Client: A tryptophan sits on one of the target's strands, right where my nanobody is modelled to land. The target is N-acetylglutamate synthase from Robiginitomaculaceae, possibly just one domain of it.

Target sequence: MKLSLDNRVFIPVENSDNGVVSSKTRFHFWQQGIVFYADYFGGDVREGHIIGQFNDNGHGEMLYHCLTTDRDLKAGKATAKFSENQDGRLVMDLDWQWISGDESQGVSRYEEITDQELMKCPVP

Starting nanobody: DVQLVESGGGLVQPGGSLRLSCAASESFFRRGKMAWYRQGPGEQRELVAVIGGNGKTDYADSVKGRFTISRDNAKNMVYLLMSNLRPEDTAVYYCNRVFREPWGQGTQVTVSS

Folding the sequences together gives this model.
């Protein structure tokens, strides 16, 4: 099955205690071939970026970095597994590890948000 | 370079048209879903139109069929063509990446006879 992240927005729905993302953080993806990219921001993330690629089994591998609202620079790596929830939306499960700081590990889950749902969200 | 510059607002009679423009830096513009928002007097800011990097658009029900969002990737510009304007469209209009802060100054649109 061909998976495309192009022009998709994700929100975090589960995260480990040692992560910096929150329910206010939004992930905006685009894709070129097997390479994908994202910008993320909101909550404690002032500016974040991702570069990644799909591997042969359809999982993703990525590097990410961000500047937090407290002006900390952080970087990490993750593998991503994709599935669909009961509504047919994409779900992204990350198994991540910080490369910076304490190099701790965690997991997180993200769900896709549609444009019509974006229209209904409170605007900051 | 994160500055957004909205322009093209003004006073217009009901049924009239306006075209709003948004200039942004290349890094701010090219990789993100761009949007127009508006905030009426005493109201919360609301999202009215979105356009992806691939050109796909979507609209709030209140403006669907009357407003058209477009982008010019070569000029790093986003536009909002507003037609058949109504007094309830009176607002300060802002462009931004979806869910992004901070906001520009916006551009005032006033629809009044």
């Amino acid at each position: 099955m061909k998976l495309s992240l192009d022009n998709r927005v994700f929100i975090p729905v589960e995260n480990s205690d040692n992560g910096v993302v929150s329910s206010k953080t939004r992930f905006h993806f685009w894709q070129q071939g097997i390479v994908f990219y994202a910008d993320y921001f909101g909550g404690d993330v002032r500016e974040g970026h991702i570069i990644g690629q799909f591997n042969d089994n359809g999982h993703g591998e990525m590097l990410y970095h961000c500047l937090t609202t407290d002006r900390d620079l952080k970087a990490g790596k993750a593998t991503a597994k994709f599935s669909e929830n009961q509504d047919g939306r994409l779900v992204m499960d990350l198994d991540w590890q910080w490369i910076s700081g304490d190099e701790s590990q965690g997991v997180s889950r993200y769900e896709e948000i549609t444009d019509q749902e974006l229209m209904k969200c409170p605007v900051p | 370079d994160v500055q957004l510059v909205e322009s093209g607002g003004g006073l217009v009679q009901p049924g009239g048209s306006l075209r709003l423009s948004c200039a942004a830096s290349e890094s701010f513009f090219r990789r993100g879903k761009m949007a127009w928002y508006r905030q009426g007097p005493g109201e919360q800011r609301e999202l009215v139109a979105v356009i992806g990097g691939n050109g796909k658009t979507d609209y709030a029900d209140s403006v669907k069929g009357r407003f058209t969002i477009s982008r010019d990737n070569a000029k790093n510009m986003v536009y909002l063509l507003m037609s058949n304007l109504r007094p309830e469209d009176t607002a300060v209009y802002y462009c931004n990446r979806v869910f992004r802060e901070p906001w520009g100054q916006g551009t005032q649109v006033t629809v009044s006879s």

Consultant: That is Trp30, numbering each chain sequentially rather than by an antibody scheme. All structures and binding changes here come from a model's predictions, and none is measured.

Client: The first trial changes the nanobody's Arg31 to Lys and Arg100 to Ser. Arg31 in CDR1 rests on the target's Trp30, while Arg100 in CDR3 meets Phe41 and forms a salt bridge with Glu47.

Consultant: Predicted binding is essentially unchanged, so the start remains the working design. Lys31 keeps Trp30 and pairs with the target's Asp39, while Ser100 only grazes Phe41. The new salt bridge and added packing by the binder's Phe99 may offset the losses.

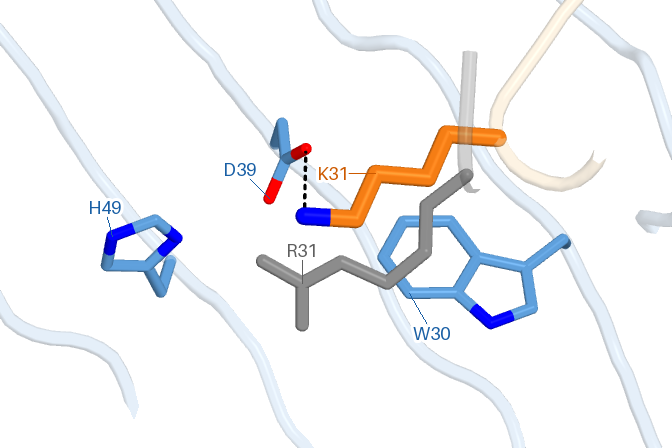
Arg31 to Lys near the target's Trp30, Asp39 and His49, with the old side chain gray, the new one orange and target residues blue. Each close-up shows one of several predicted models, with close polar atoms joined by dashes; the text counts only contacts that most of the models share.

Client: What about Arg31 to Tyr with Asp58 to Gly? Asp58 in CDR2 hydrogen-bonds to the target's Gln116 and lies against the like-charged Asp115.

Consultant: The pair is predicted to impair binding, and the model finds no reliable placement. Glycine removes the charge repulsion but also the side chain that meets Gln116. Either substitution could be responsible.

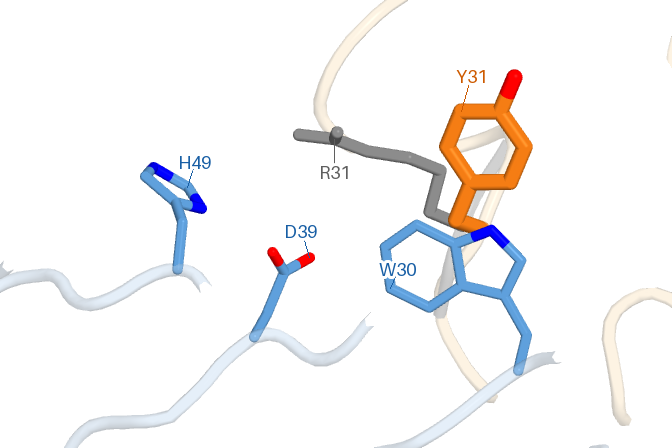
Arg31 to Tyr, laid onto the earlier pose, near the target's Trp30, Asp39 and His49.

Client: Take Phe29 to Ser, Arg31 to His and Lys33 to Arg, all in CDR1. Phe29 has no regular partner and Arg31 has Trp30. Lys33 touches the target's Val9, bonds to the Asn7 backbone and pairs with Asp115.

Consultant: Predicted binding is reduced, and the docking is uncertain. Arginine keeps the charge, but its broader tip might fit poorly between Asn7 and Asp115.

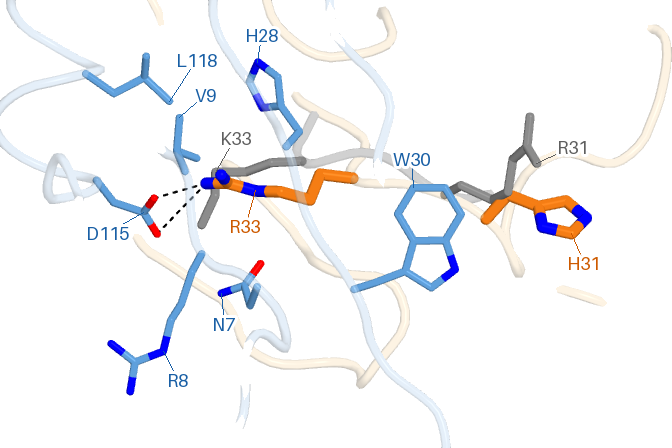
Lys33 to Arg and Arg31 to His, with target residues including Asn7, Trp30 and Asp115.

Client: And Lys33 to Arg with Lys56 to Arg and Arg97 to His? Lys56 in CDR2 makes no lasting contact, and Arg97 in CDR3 forms a salt bridge with the target's Asp39.

Consultant: That is inferior by the score, again without a dependable pose. Shorter, mostly neutral histidine would struggle to replace the salt bridge. Arg33 is also a suspect, though it never appears alone.

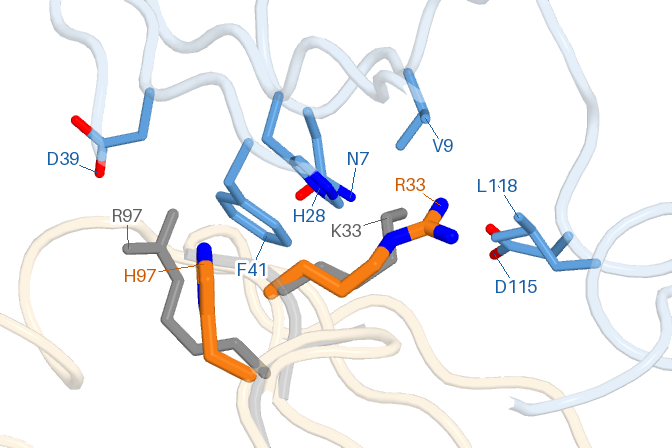
Lys33 to Arg and Arg97 to His, laid onto the earlier pose, near the target's Asn7, Asp39 and Asp115.

Client: What does Val98 to Ala do? This CDR3 valine nestles against the target's His28 and Leu118, and its backbone bonds to His28.

Consultant: It is predicted to diminish binding. No trustworthy pose emerges, but alanine could make the same backbone bond, so the likely cost is losing valine's nonpolar bulk.

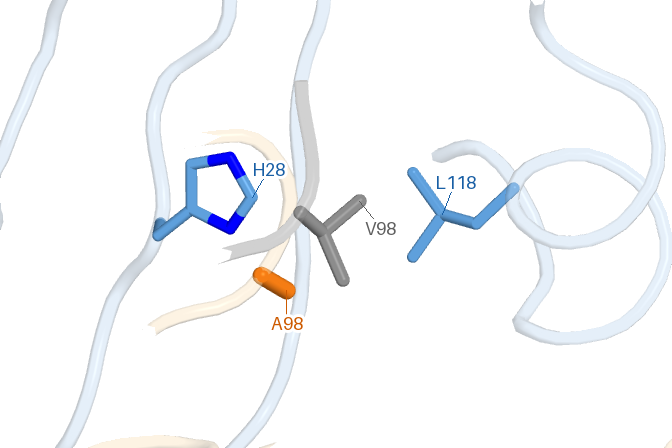
Val98 to Ala beside the target's His28 and Leu118.

Client: Now Gly53 to Ile and Asp58 to Gly, in CDR2. Gly53 just brushes the target's Asn7, and Asp58 has its bond to Gln116.

Consultant: A predicted loss, with the complex left unresolved. Isoleucine offers polar Asn7 no side-chain hydrogen bond, but Gly58 could equally be the cause. The start is still the working design.

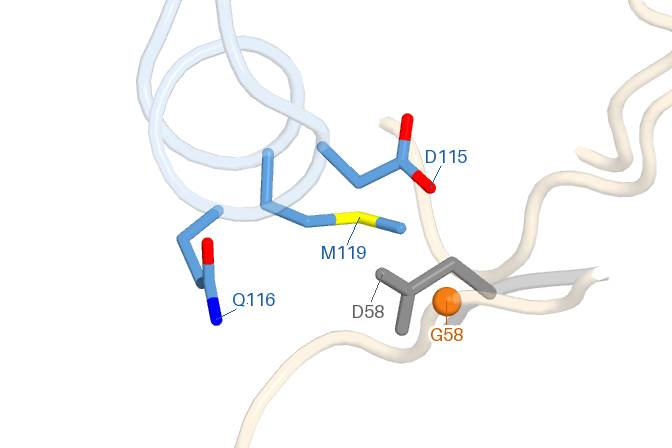
Asp58 to Gly near the target's Asp115, Gln116 and Met119.

Client: How about Gly52 to Ala, Gly53 to Thr and Glu101 to Ile? Both glycines only skim the target's Asn7, and Glu101 in CDR3 lies on Pro124.

Consultant: Together they are predicted to improve binding, and this becomes the working design. Ala52 packs against Asn7, and Thr53 hydrogen-bonds to it through backbone and side chain, although the binder's Asn54 loses its own bond there. Ile101 gives Pro124 a nonpolar neighbor. A closer fit at either spot could explain the gain.

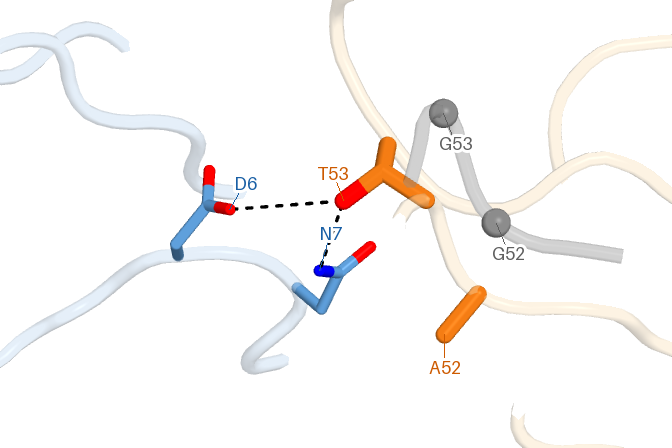
Gly52 to Ala and Gly53 to Thr beside the target's Asp6 and Asn7.

Client: From there, Lys33 to Thr and Val50 to Lys. Lys33 links the target's Asn7 and Asp115, while Val50 in CDR2 sits on Asp115 and Met119.

Consultant: The predicted loss is large, with no credible docking. Threonine cannot form the salt bridge, and Lys50 would put a charge against nonpolar Met119. Moving the lysine does not seem to preserve its role.

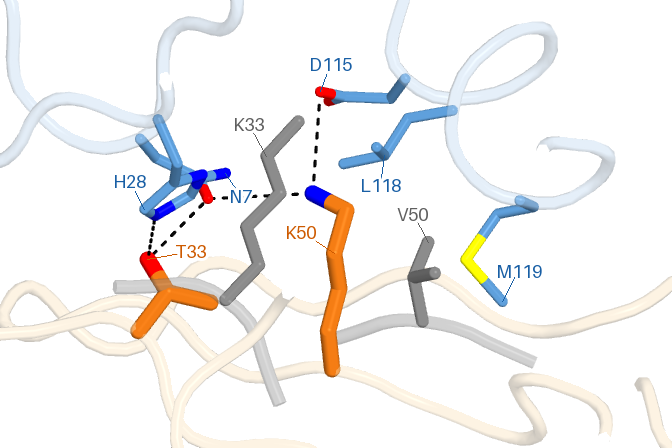
Val50 to Lys and Lys33 to Thr among the target's Asn7, His28, Asp115, Leu118 and Met119.

Client: Consider Tyr59 to Val and Arg97 to Trp. Tyr59 in CDR2 bonds to the target's Gln116 through its backbone, and Arg97 pairs with Asp39.

Consultant: Predicted binding is reduced. Val59 keeps the backbone bond, whereas Trp97 finds no stable contact. That points toward position 97, even though the binder's Arg31 takes over the pairing with Asp39.

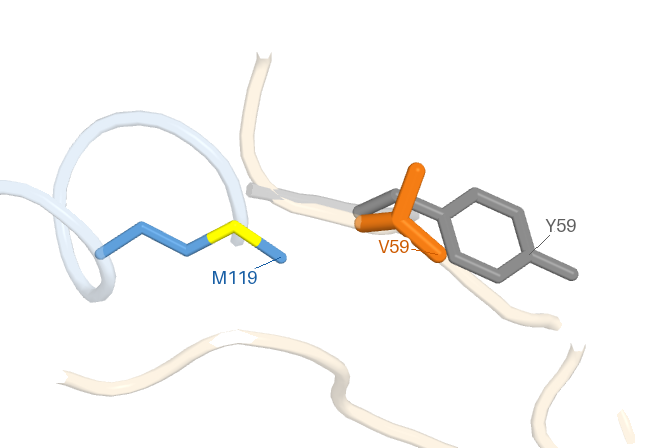
Tyr59 to Val with the target's Met119.

Client: What about Arg31 to Lys alone, where the arginine leans on the target's Trp30?

Consultant: It is about level by the score and is not carried forward. Lysine lies on Trp30 too, presumably because either long, positive side chain suits an aromatic face.

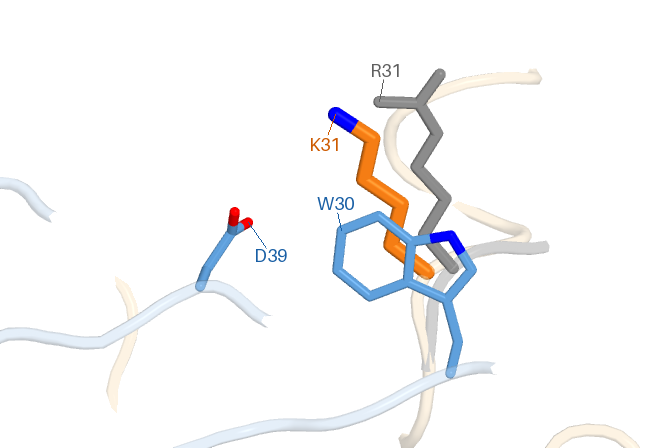
Arg31 to Lys near the target's Trp30 and Asp39.

Client: And Asp58 to Glu alone? The aspartate touches the target's Asp115 and bonds to Gln116.

Consultant: Predicted binding is about the same, so the working design keeps Asp58. Glutamate reaches Met119, but the hydrogen bonds from binder positions 58 and 59 to Gln116 disappear, as does Val50's contact with Asp115. These changes may cancel.

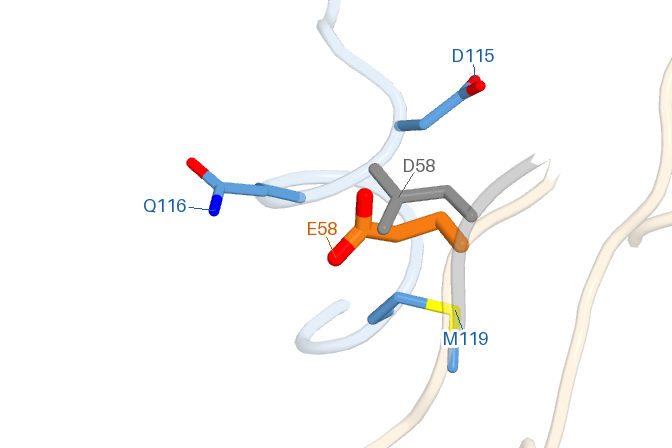
Asp58 to Glu beside the target's Asp115, Gln116 and Met119.

Client: Take Gly32 to Gln, Phe99 to Arg and Arg100 to His. Gly32 in CDR1 hardly meets the target's Asn7. Phe99 fits among Arg26, His28, Leu118 and the tail from Cys121 to Pro124, and Arg100 contacts Phe41 and Glu47.

Consultant: This set is predicted to impair binding. Gln32 reaches Trp30, and His100 bonds to the target's Arg46 backbone. Arg99 shifts to Trp30, Phe41 and Asp39, taking the salt bridge from Arg97, while Val98 loses Leu118. The new contacts probably cannot repay the lost nonpolar packing.

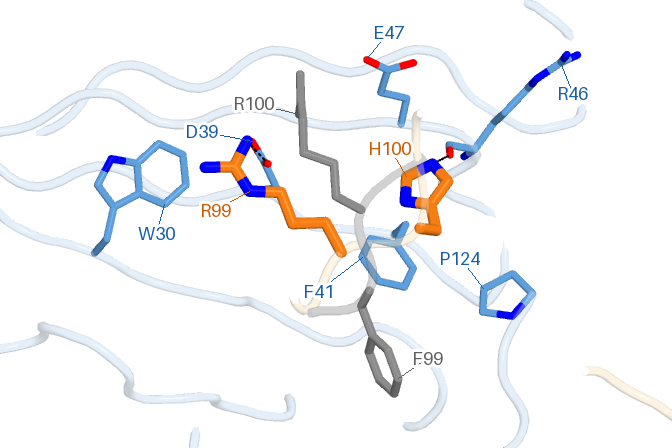
Phe99 to Arg and Arg100 to His, with the old binder laid onto the new pose, near the target's Trp30, Asp39, Phe41, Arg46, Glu47 and Pro124.

Client: What of Thr53 to Leu, Asp58 to Gly and Ile101 to Pro? These residues meet the target's Asn7, Gln116 and Pro124, respectively.

Consultant: Predicted binding is sharply reduced, and no pose is convincing. Leucine and glycine both give up side-chain hydrogen bonds, and proline may distort CDR3. Their shares cannot be separated.

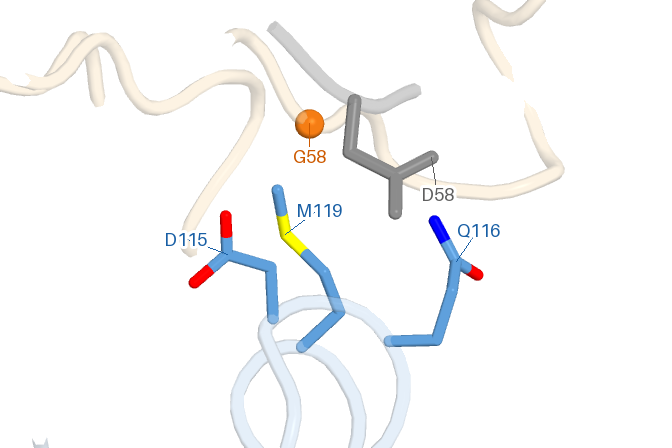
Asp58 to Gly with the target's Asp115, Gln116 and Met119.

Client: Then Arg30 to Ser with Arg31 to Lys. The binder's Arg30 in CDR1 has no consistent contact, and Arg31 rests on the target's Trp30.

Consultant: The pair is predicted to boost binding greatly and becomes the working design. Lys31 spans Trp30 and the target's Gln32, and the binder's Lys33 and Arg97 both gain His28, though Arg100 leaves Phe41 and Glu47. Since Lys31 alone makes no difference, Ser30 or the combination seems responsible. Ser30 has no regular contact either, so it may act indirectly by letting the loop settle.

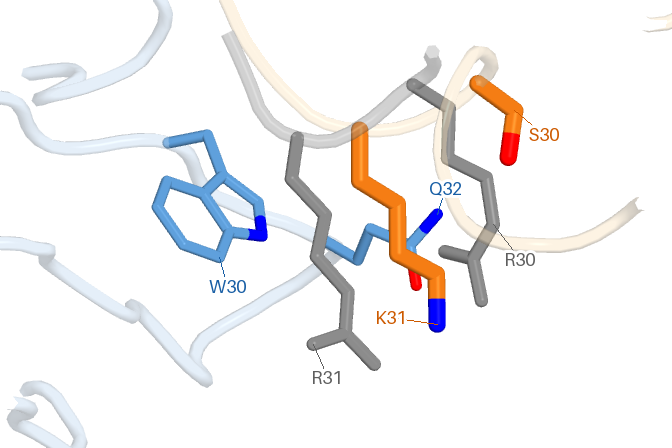
Arg31 to Lys and Arg30 to Ser near the target's Trp30 and Gln32.

Client: On that design, Thr53 to Tyr, Asp58 to Asn and Arg100 to Tyr. Thr53 now bonds to the target's Asp6 and Asn7, Asp58 still bonds to Gln116, and Arg100 pairs with Asp39.

Consultant: That is far inferior by the score and yields no reliable complex. Tyr53 may be too bulky for threonine's spot, and Tyr100 cannot form a salt bridge. The effect of neutralizing position 58 is hidden among these changes.

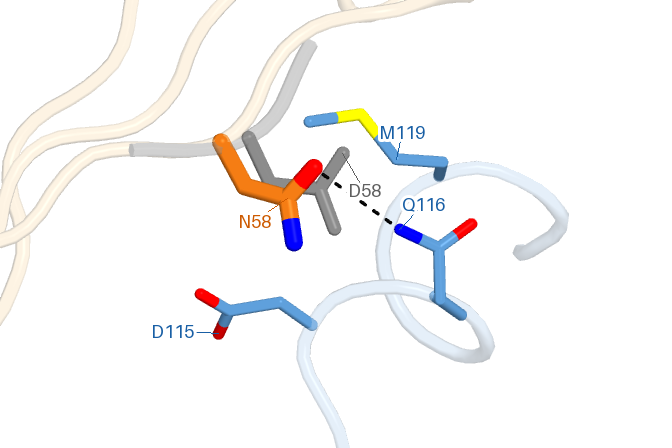
Asp58 to Asn near the target's Asp115, Gln116 and Met119.

Client: And Asp58 to Glu on this working design, where the aspartate still sits by the target's Asp115 and Gln116?

Consultant: Here it gives a predicted gain and is kept. Glu58 extends to Met119, and the binder's Lys33 picks up Leu118, although the bonds to Gln116 and one from Trp103 to the Pro124 backbone are lost. The longer side chain may ease repulsion from Asp115, but the contacts do not clearly explain why it helps only with Ser30 and Lys31 present.

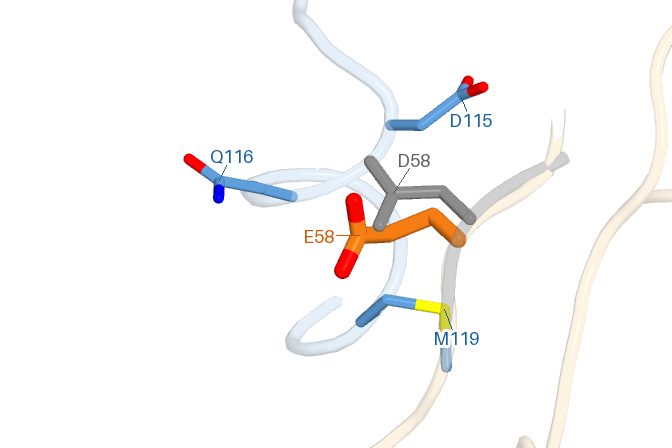
Asp58 to Glu against the target's Asp115, Gln116 and Met119.

Client: Which design is best overall?

Consultant: That one, with Ser30, Lys31, Ala52, Thr53, Glu58 and Ile101. Its predicted binding is far better than the start's, and its interface is modelled with confidence.

Final nanobody: DVQLVESGGGLVQPGGSLRLSCAASESFFSKGKMAWYRQGPGEQRELVAVIATNGKTEYADSVKGRFTISRDNAKNMVYLLMSNLRPEDTAVYYCNRVFRIPWGQGTQVTVSS

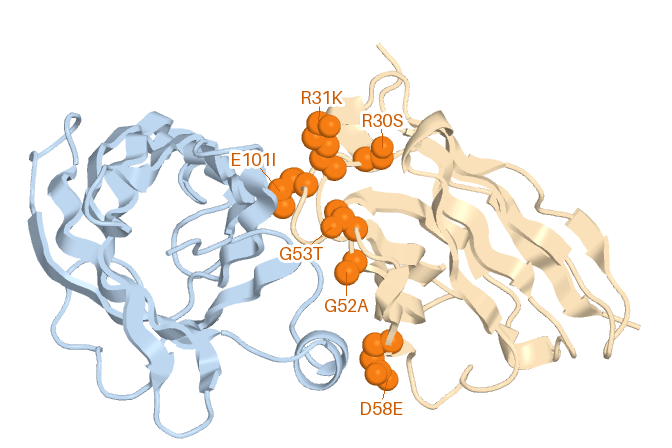
The whole final complex, with the target pale blue, the binder pale orange and side chains that differ from the start as orange spheres.

Client: So what does this target want from a binder?

Consultant: The predictions favor a nonpolar center, with the binder's Val98 and Phe99 against the target's His28 and Leu118. Around it, Leu47 and Val50 cover Met119, while Tyr37, Arg45, Ile101 and Trp103 meet Val123 and Pro124. They also favor positive side chains at binder positions 33 and 97, for Asp115 and Asp39, and at 31, for Trp30. Small Ala52 and hydrogen-bonding Thr53 suit Asn7, and Glu58 suits the helix at Met119 once Ser30 and Lys31 are in place.

The clearest thing to avoid is shrinking Val98. Replacing Lys33 or Arg97, putting a charge at 50 or 99, bulk at 53 or glycine at 58 also looks unfavorable, though that evidence comes only from combined substitutions.